Interviewer: The target is a bacterial protein of the SMI1 / KNR4 family (SUKH-1): MSLTMNPPPLSEAVEIFLSRVDFTLPEGYERFIRSSNGAEGFLKNAYVILWPIEDLFTHNEGYRVEEYAPGFFIIGSDGGGTSYAVDKQTGALYEMPFIGMSREEASWVAKDFDDFIDRA

The starting design is a nanobody: EVQLVESGGGVVQPGRSLRLSCAASGFTLSSHLMSWVRQAPGKGLEWIGDIFPAGLTNYNPSLKSLVTISRDDSTNTLYLQMNSLRAEDTAIYYCAKLESIDGRSGLLWGKGTLVTVSS

Predicted structure:
């Protein structure tokens, strides 16, 4: 397992991001974004890209996530056709396709962000 | 009627560059998420990258250093610049528009343009 961590975000960027978030951000993920503004690499057999916080709303709005899979917030991808999403209610991590996206197509991966990083 | 017409394909030598075009009609290209995908002979579809309405681009990491997506809003045209082409880049290249299909995200795409990288 080897993730290349991005530099920490500017504190102003964190403040802006948190002001826009309308759900309880999973504790492990919030801790992660304060020290690393995204990351990329292999977690065992899965490629993982975690996007910088400045780009998250652009991705979620562009893929119309709230329209197709309400209640999810995407935070990254496998570099291809699969997104990694947080369930806004539970904080659990899911995979779902960018194309054919719906709640029914979301697959549970981990109970929280720390578990997600450990399981991959 | 929404249409996407890809062009610019052909036979090209390894190591060369090529720019593909996608002429869009029936909608404003810059108001939608647009993608480039490709399909090599005997393979499944491979995502190349996206361009978002605000201009942010997102790429397949295995291709990121080789490709650039751009658009010209005045001509409603999407571009794919490909550099340092290799034989494995031989494929049919499609541009695609994200839209709703049966309540799910889906793609509308064109007929594609064939790129053959060969000596």
């Amino acid at each position: 397992m080897s993730l290349t961590m991005n530099p920490p975000p500017l504190s102003e960027a964190v403040e802006i991001f948190l002001s826009r978030v309308d759900f309880t951000l999973p504790e492990g993920y919030e801790r992660f974004i304060r020290s690393s503004n995204g990351a990329e690499g292999f977690l065992k057999n899965a490629y993982v890209i975690l996007w910088p916080i400045e780009d998250l709303f652009t991705h979620n709005e562009g893929y119309r996530v709230e329209e197709y899979a309400p209640g999810f917030f995407i935070i990254g991808s496998d570099g291809g056709g699969t997104s990694y999403a947080v369930d806004k209610q539970t904080g659990a991590l899911y995979e779902m396709p960018f194309i054919g996206m719906s709640r029914e197509e979301a697959s549970w991966v981990a109970k929280d962000f720390d578990d997600f990083i450990d399981r991959a | 009627e929404v249409q996407l017409v890809e062009s610019g394909g052909g036979v090209v030598q390894p190591g060369r560059s090529l720019r593909l075009s996608c002429a869009a009609s029936g909608f404003t290209l810059s108001s939608h998420l647009m993608s480039w995908v490709r399909q090599a002979p005997g393979k499944g579809l491979e995502w190349i990258g996206d361009i978002f309405p605000a201009g942010l681009t997102n790429y397949n990491p295995s291709l990121k250093s080789l490709v650039t997506i751009s658009r010209d809003d005045s001509t409603n045209t999407l571009y794919l610049q490909m550099n340092s082409l290799r034989a494995e880049d031989t494929a049919i290249y499609y541009c695609a528009k994200l839209e709703s299909i049966d309540g799910r995200s889906g793609l509308l795409w064109g007929k594609g343009t064939l790129v053959t990288v060969s000596s």

How does it sit?

Designer: Numbered sequentially along each chain, rather than by an antibody scheme, binder residues L33, D50, F52 and L98 gather around the target's helical Y63. Framework W47 rests on the target's G79 and G80, while CDR3 reaches target Y68 and the loop from F98 to M101. All structures and binding effects here are computed, not measured.

Interviewer: Were the binder to carry F52L, how would it fare?

Designer: Likely better than the start, so it becomes the current lead. In CDR2, the phenylalanine lies against target T58, H59, G62 and Y63, whereas leucine keeps only T58 and H59. A smaller hydrophobic group may fit this helix more comfortably, though the contacts alone don't explain the gain.

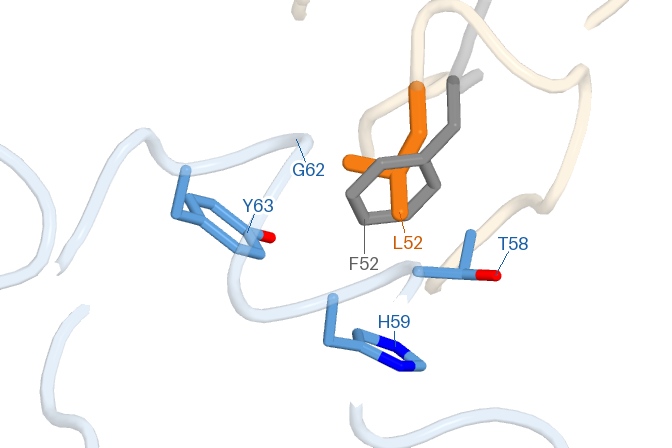
F52L, with the old side chain gray, the new one orange, and target T58, H59, G62 and Y63 blue. The close-ups each come from a single predicted structure, whose polar contacts are dashed; some don't hold up in repeat predictions, and the text doesn't count them.

Interviewer: What happens to binding with L56T and R104S?

Designer: It likely drops sharply. Binder L56 covers target D55, T58 and H59, and R104 forms a salt bridge with target E105. The variant has no reliable placement, and either shorter side chain could be responsible.

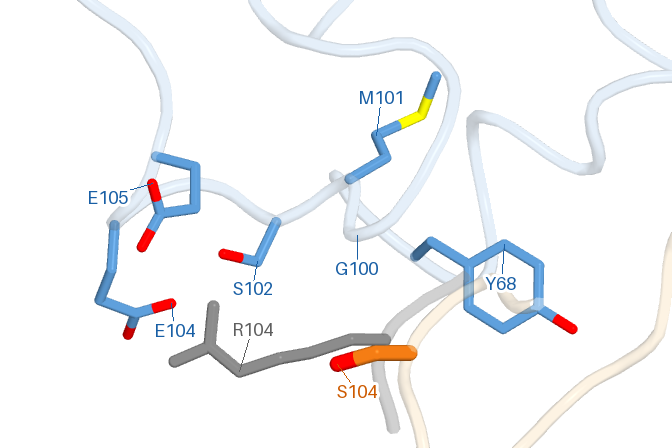
R104S beside target G100, S102, E104 and E105.

Interviewer: How would you categorise S100P with R104K?

Designer: Affinity-neutral by prediction, so neither is kept. In CDR3, proline still leans on target Y68 but gives up serine's backbone hydrogen bond to it. Lysine preserves the positive charge and the salt bridge to target E105.

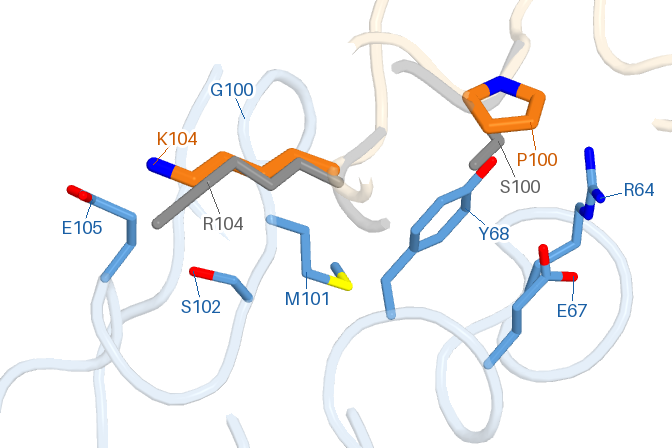
R104K and S100P near target Y68, G100, S102 and E105.

Interviewer: Do L56F and S105N make the association less stable?

Designer: Yes, it is predicted to be far less stable, with no convincing bound arrangement. Binder S105 hydrogen-bonds to the backbone of target F98, G100 and M101. Asparagine may be too large for that niche, but the new ring at binder position 56 could also interfere.

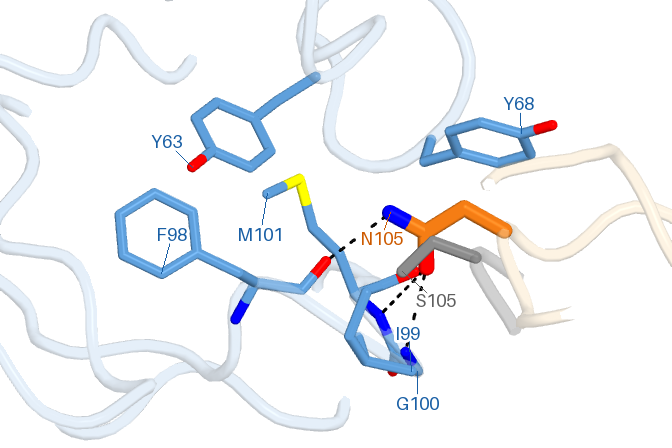
S105N among target Y68, F98, G100 and M101.

Interviewer: Do L52T, S100D and R104L cost us anything?

Designer: Yes, a great deal of predicted binding, and the docking becomes uncertain. The binder loses its leucine against target T58 and H59 and its charge partner for target E105, while adding an acid near an already acidic surface. Any of these could matter.

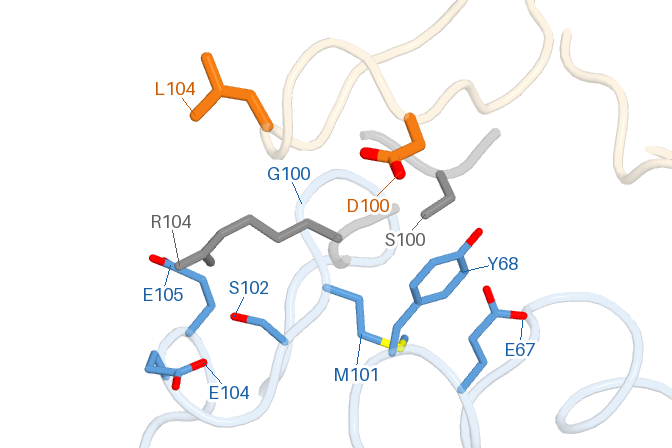
R104L and S100D laid onto the earlier design's pose, near target E67, Y68, E104 and E105.

Interviewer: How would a binder carrying A54Y and L98K fare?

Designer: Likely far worse than the current lead, with no dependable complex to inspect. Binder A54 only grazes target T58, while L98 rests on target Y63. Tyrosine may crowd the helix, or lysine may bury a charge beside the aromatic ring.

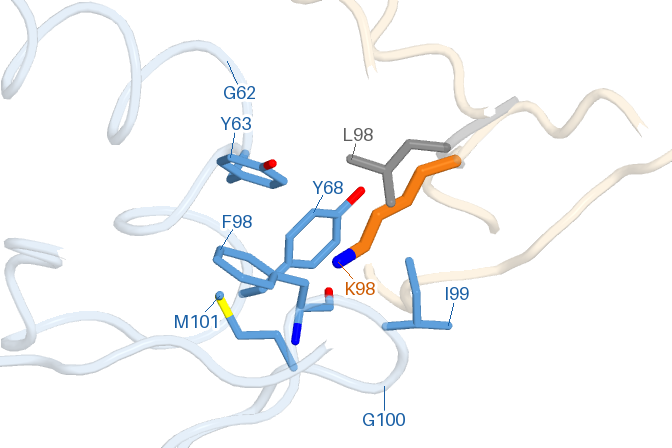
L98K laid onto the earlier design's pose, near target Y63, F98 and I99.

Interviewer: What happens with L33Y, D50E and L98H?

Designer: Binding likely falls steeply. All three original residues meet target Y63, the leucines through packing and the aspartate through a hydrogen bond. Reshaping them together plausibly spoils that pocket, though no trustworthy structure emerges to show how.

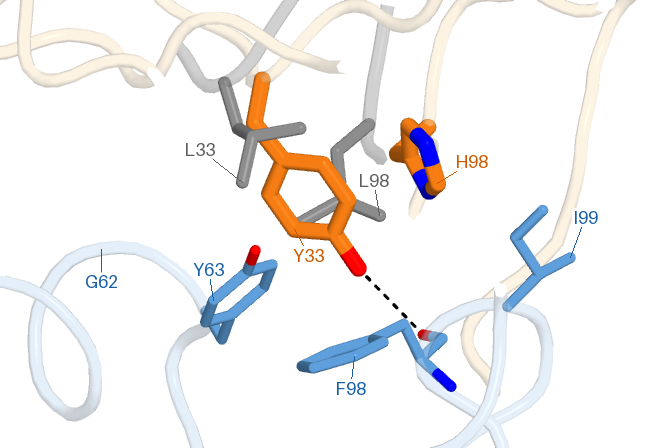
L33Y and L98H around target G62, Y63, F98 and I99.

Interviewer: Is L52P affinity-enhancing, reducing or neutral?

Designer: Strongly affinity-reducing, by prediction. The leucine against target T58 and H59 is gone, and the binder finds no settled position. Proline has less reach and restricts the backbone, so it may distort CDR2, especially next to binder P53.

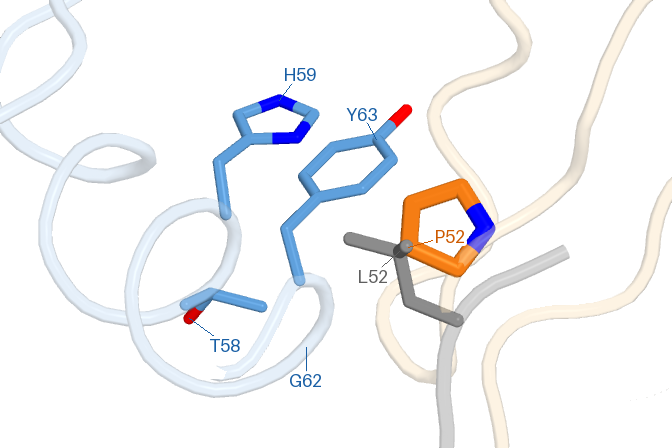
L52P beside target T58, H59, G62 and Y63.

Interviewer: Do D50Y, L56R and S105Y destabilise the association?

Designer: Yes, the expected loss is large, leaving no credible binding mode. Bulky rings replace the small residues that hydrogen-bond to target Y63 and the target loop, and a charge replaces the leucine on the helix. Crowding seems plausible, but this step isolates no mutation.

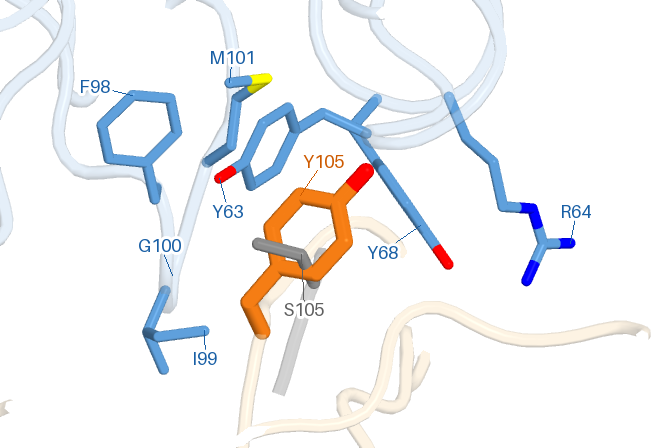
S105Y laid onto the earlier design's pose, near target Y68, F98, G100 and M101.

Interviewer: Is there a cost to A54S with S100P?

Designer: No, the pair gains predicted binding, and both join the current lead. Binder S54, like the alanine, only brushes target T58. Binder P100 stays against target Y68 without the backbone hydrogen bond. These contacts don't explain the gain. Proline might stiffen CDR3, but it brought no net benefit alongside R104K, so it can't take sole credit.

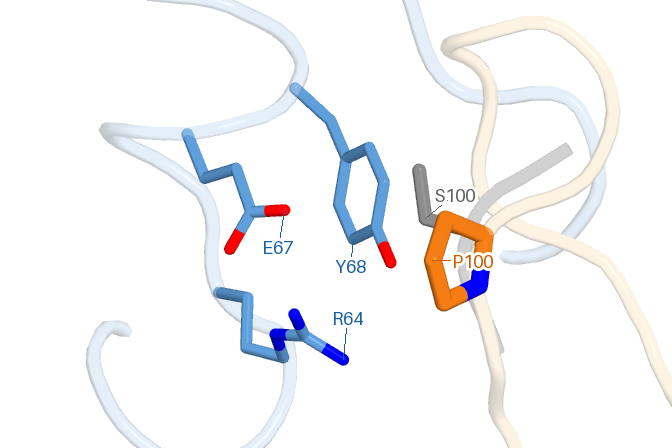
S100P near target R64, E67 and Y68.

Interviewer: Were the binder to carry L98A, how would it compare?

Designer: Likely on par with the current lead, which stays. Alanine gives up leucine's contact with target Y63, while binder D50 now packs against that ring and N58 hydrogen-bonds to it, perhaps compensating. Binder R104 also loses a salt bridge to target E104.

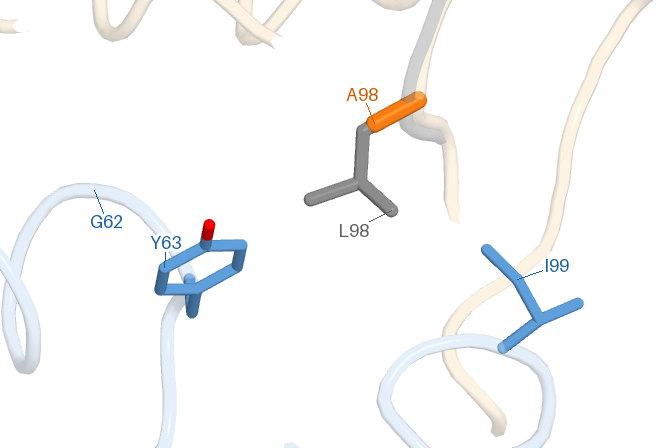
L98A near target G62, Y63 and I99.

Interviewer: What happens to binding in the N58Y variant?

Designer: It likely goes far down. N58, in the binder's CDR2, hydrogen-bonds to target H59, and the variant can't be placed with confidence. A large ring probably cannot reproduce that short polar link.

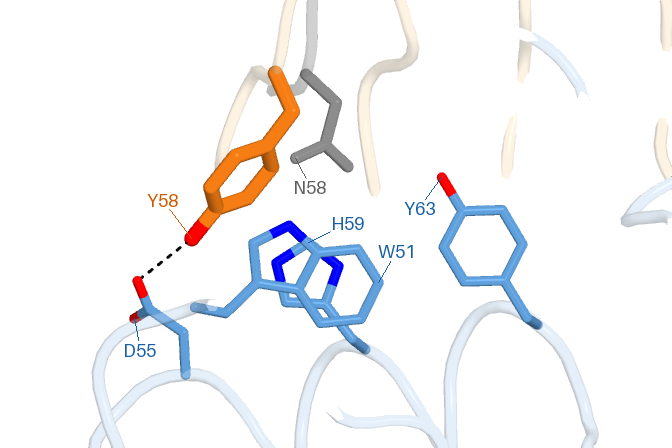
N58Y among target W51, D55, H59 and Y63.

Interviewer: How would you categorise L33P, L98A and R104S together?

Designer: Affinity-enhancing in the prediction, and all three are carried forward. The binder shifts. Its P33, in CDR1, still meets target Y63, while A98 leaves that ring to touch target I99 and form a backbone hydrogen bond with target G100. Binder S35 also reaches target I99, and W47 adds target G81. In exchange, binder S104 has no lasting contact, forfeiting the salt bridges to target E104 and E105, and CDR2 loses some helix contacts. Smaller side chains may let the target loop approach, though L98A alone was neutral.

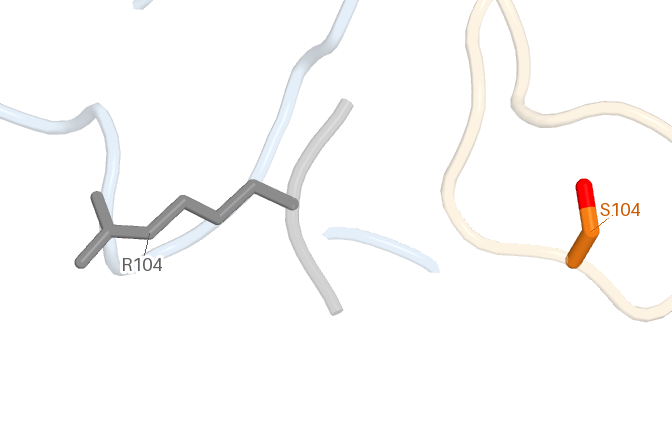
R104S with the old binder laid onto the new pose, and no target residue close enough to draw.

Interviewer: Does N58V make the association less stable?

Designer: Yes, much less, as modelled, and no clear pose remains. Binder N58 now hydrogen-bonds to both H59 and Y63 of the target, which valine's side chain cannot do. Together with the tyrosine result, that suggests a need for a compact polar group.

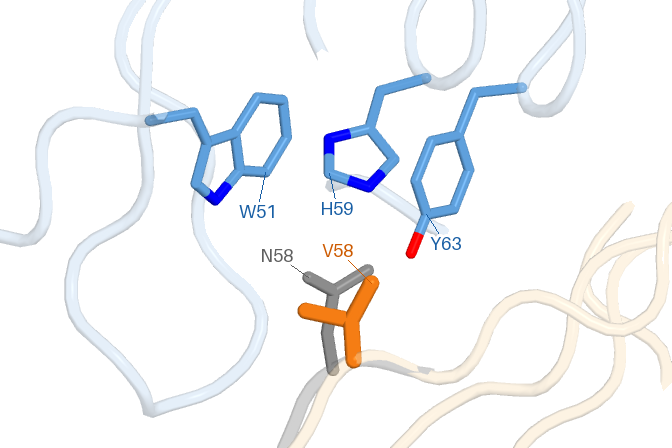
N58V beside target W51, H59 and Y63.

Interviewer: Does D50N cost us anything?

Designer: Yes, predicted binding suffers heavily. Asparagine still hydrogen-bonds to target Y63 but no longer packs against it, and binder N58 loses its own bond to that tyrosine, although binder L107 gains contact with target I99. The charged aspartate may organise this network better than an amide, but the contact changes look modest for so large a loss.

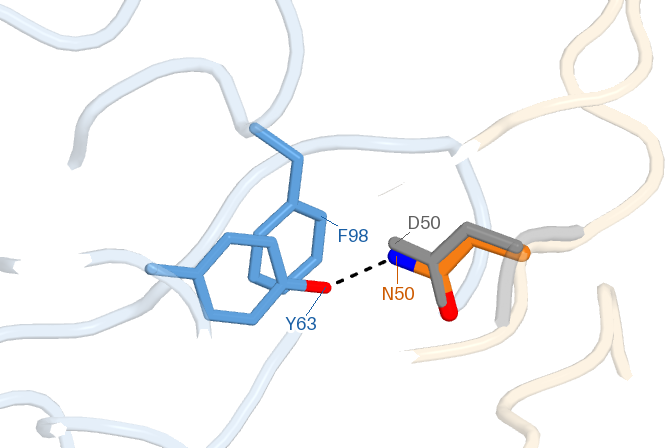
D50N near target Y63 and F98.

Interviewer: How would the binder fare with H32N, P33L and A98L?

Designer: Likely worse than the current lead. Binder H32 only skims target R64, and asparagine makes no stable contact. Both restored leucines meet target Y63 and the pose shifts, recovering CDR2 contacts on the helix but losing those of binder S35 with target I99 and A98 with target G100. This fits small residues at 33 and 98 working together, though H32N clouds the comparison.

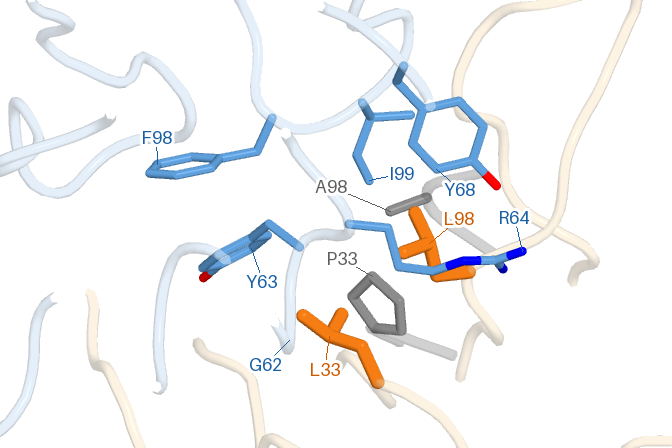
A98L and P33L near target Y63, R64 and I99.

Interviewer: Which design comes out best overall?

Designer: The one carrying L33P, F52L, A54S, L98A, S100P and R104S. It is predicted to bind far better than the start, with a confidently modelled interface: EVQLVESGGGVVQPGRSLRLSCAASGFTLSSHPMSWVRQAPGKGLEWIGDILPSGLTNYNPSLKSLVTISRDDSTNTLYLQMNSLRAEDTAIYYCAKAEPIDGSSGLLWGKGTLVTVSS

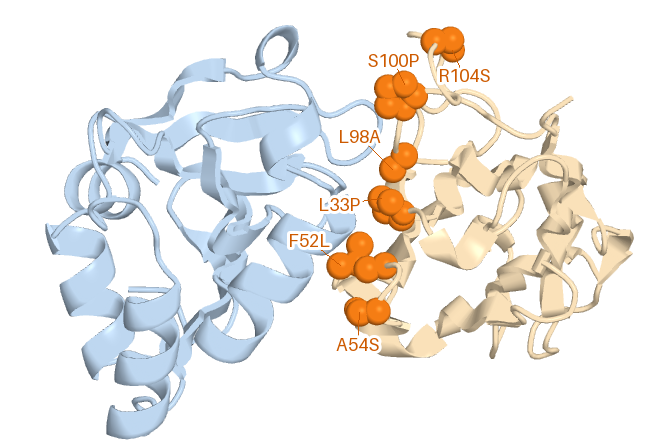
The final complex, with the target pale blue, the binder pale orange, and side chains that differ from the start as orange spheres.

Interviewer: So what does this target want from a binder?

Designer: The predictions favor compact polar partners for its helix: binder D50 for target Y63, and N58 for both H59 and Y63. Around them, they favor binder leucines at 52 and 56 on the helix, and W47 over the target's glycine loop. Small residues at binder 33 and 98, as part of a combination, suit a pose in which S35, A98 and W109 meet target I99. Binder E99 pairs with target R64 and joins P100 against target Y68, while salt bridges from binder 104 appear dispensable in this pose.

They disfavor proline at binder 52, an amide at 50, and tyrosine or valine at 58. Bulky or charged replacements at 56 and 98, and larger residues at 105, also look risky, though that evidence comes only from combined mutations.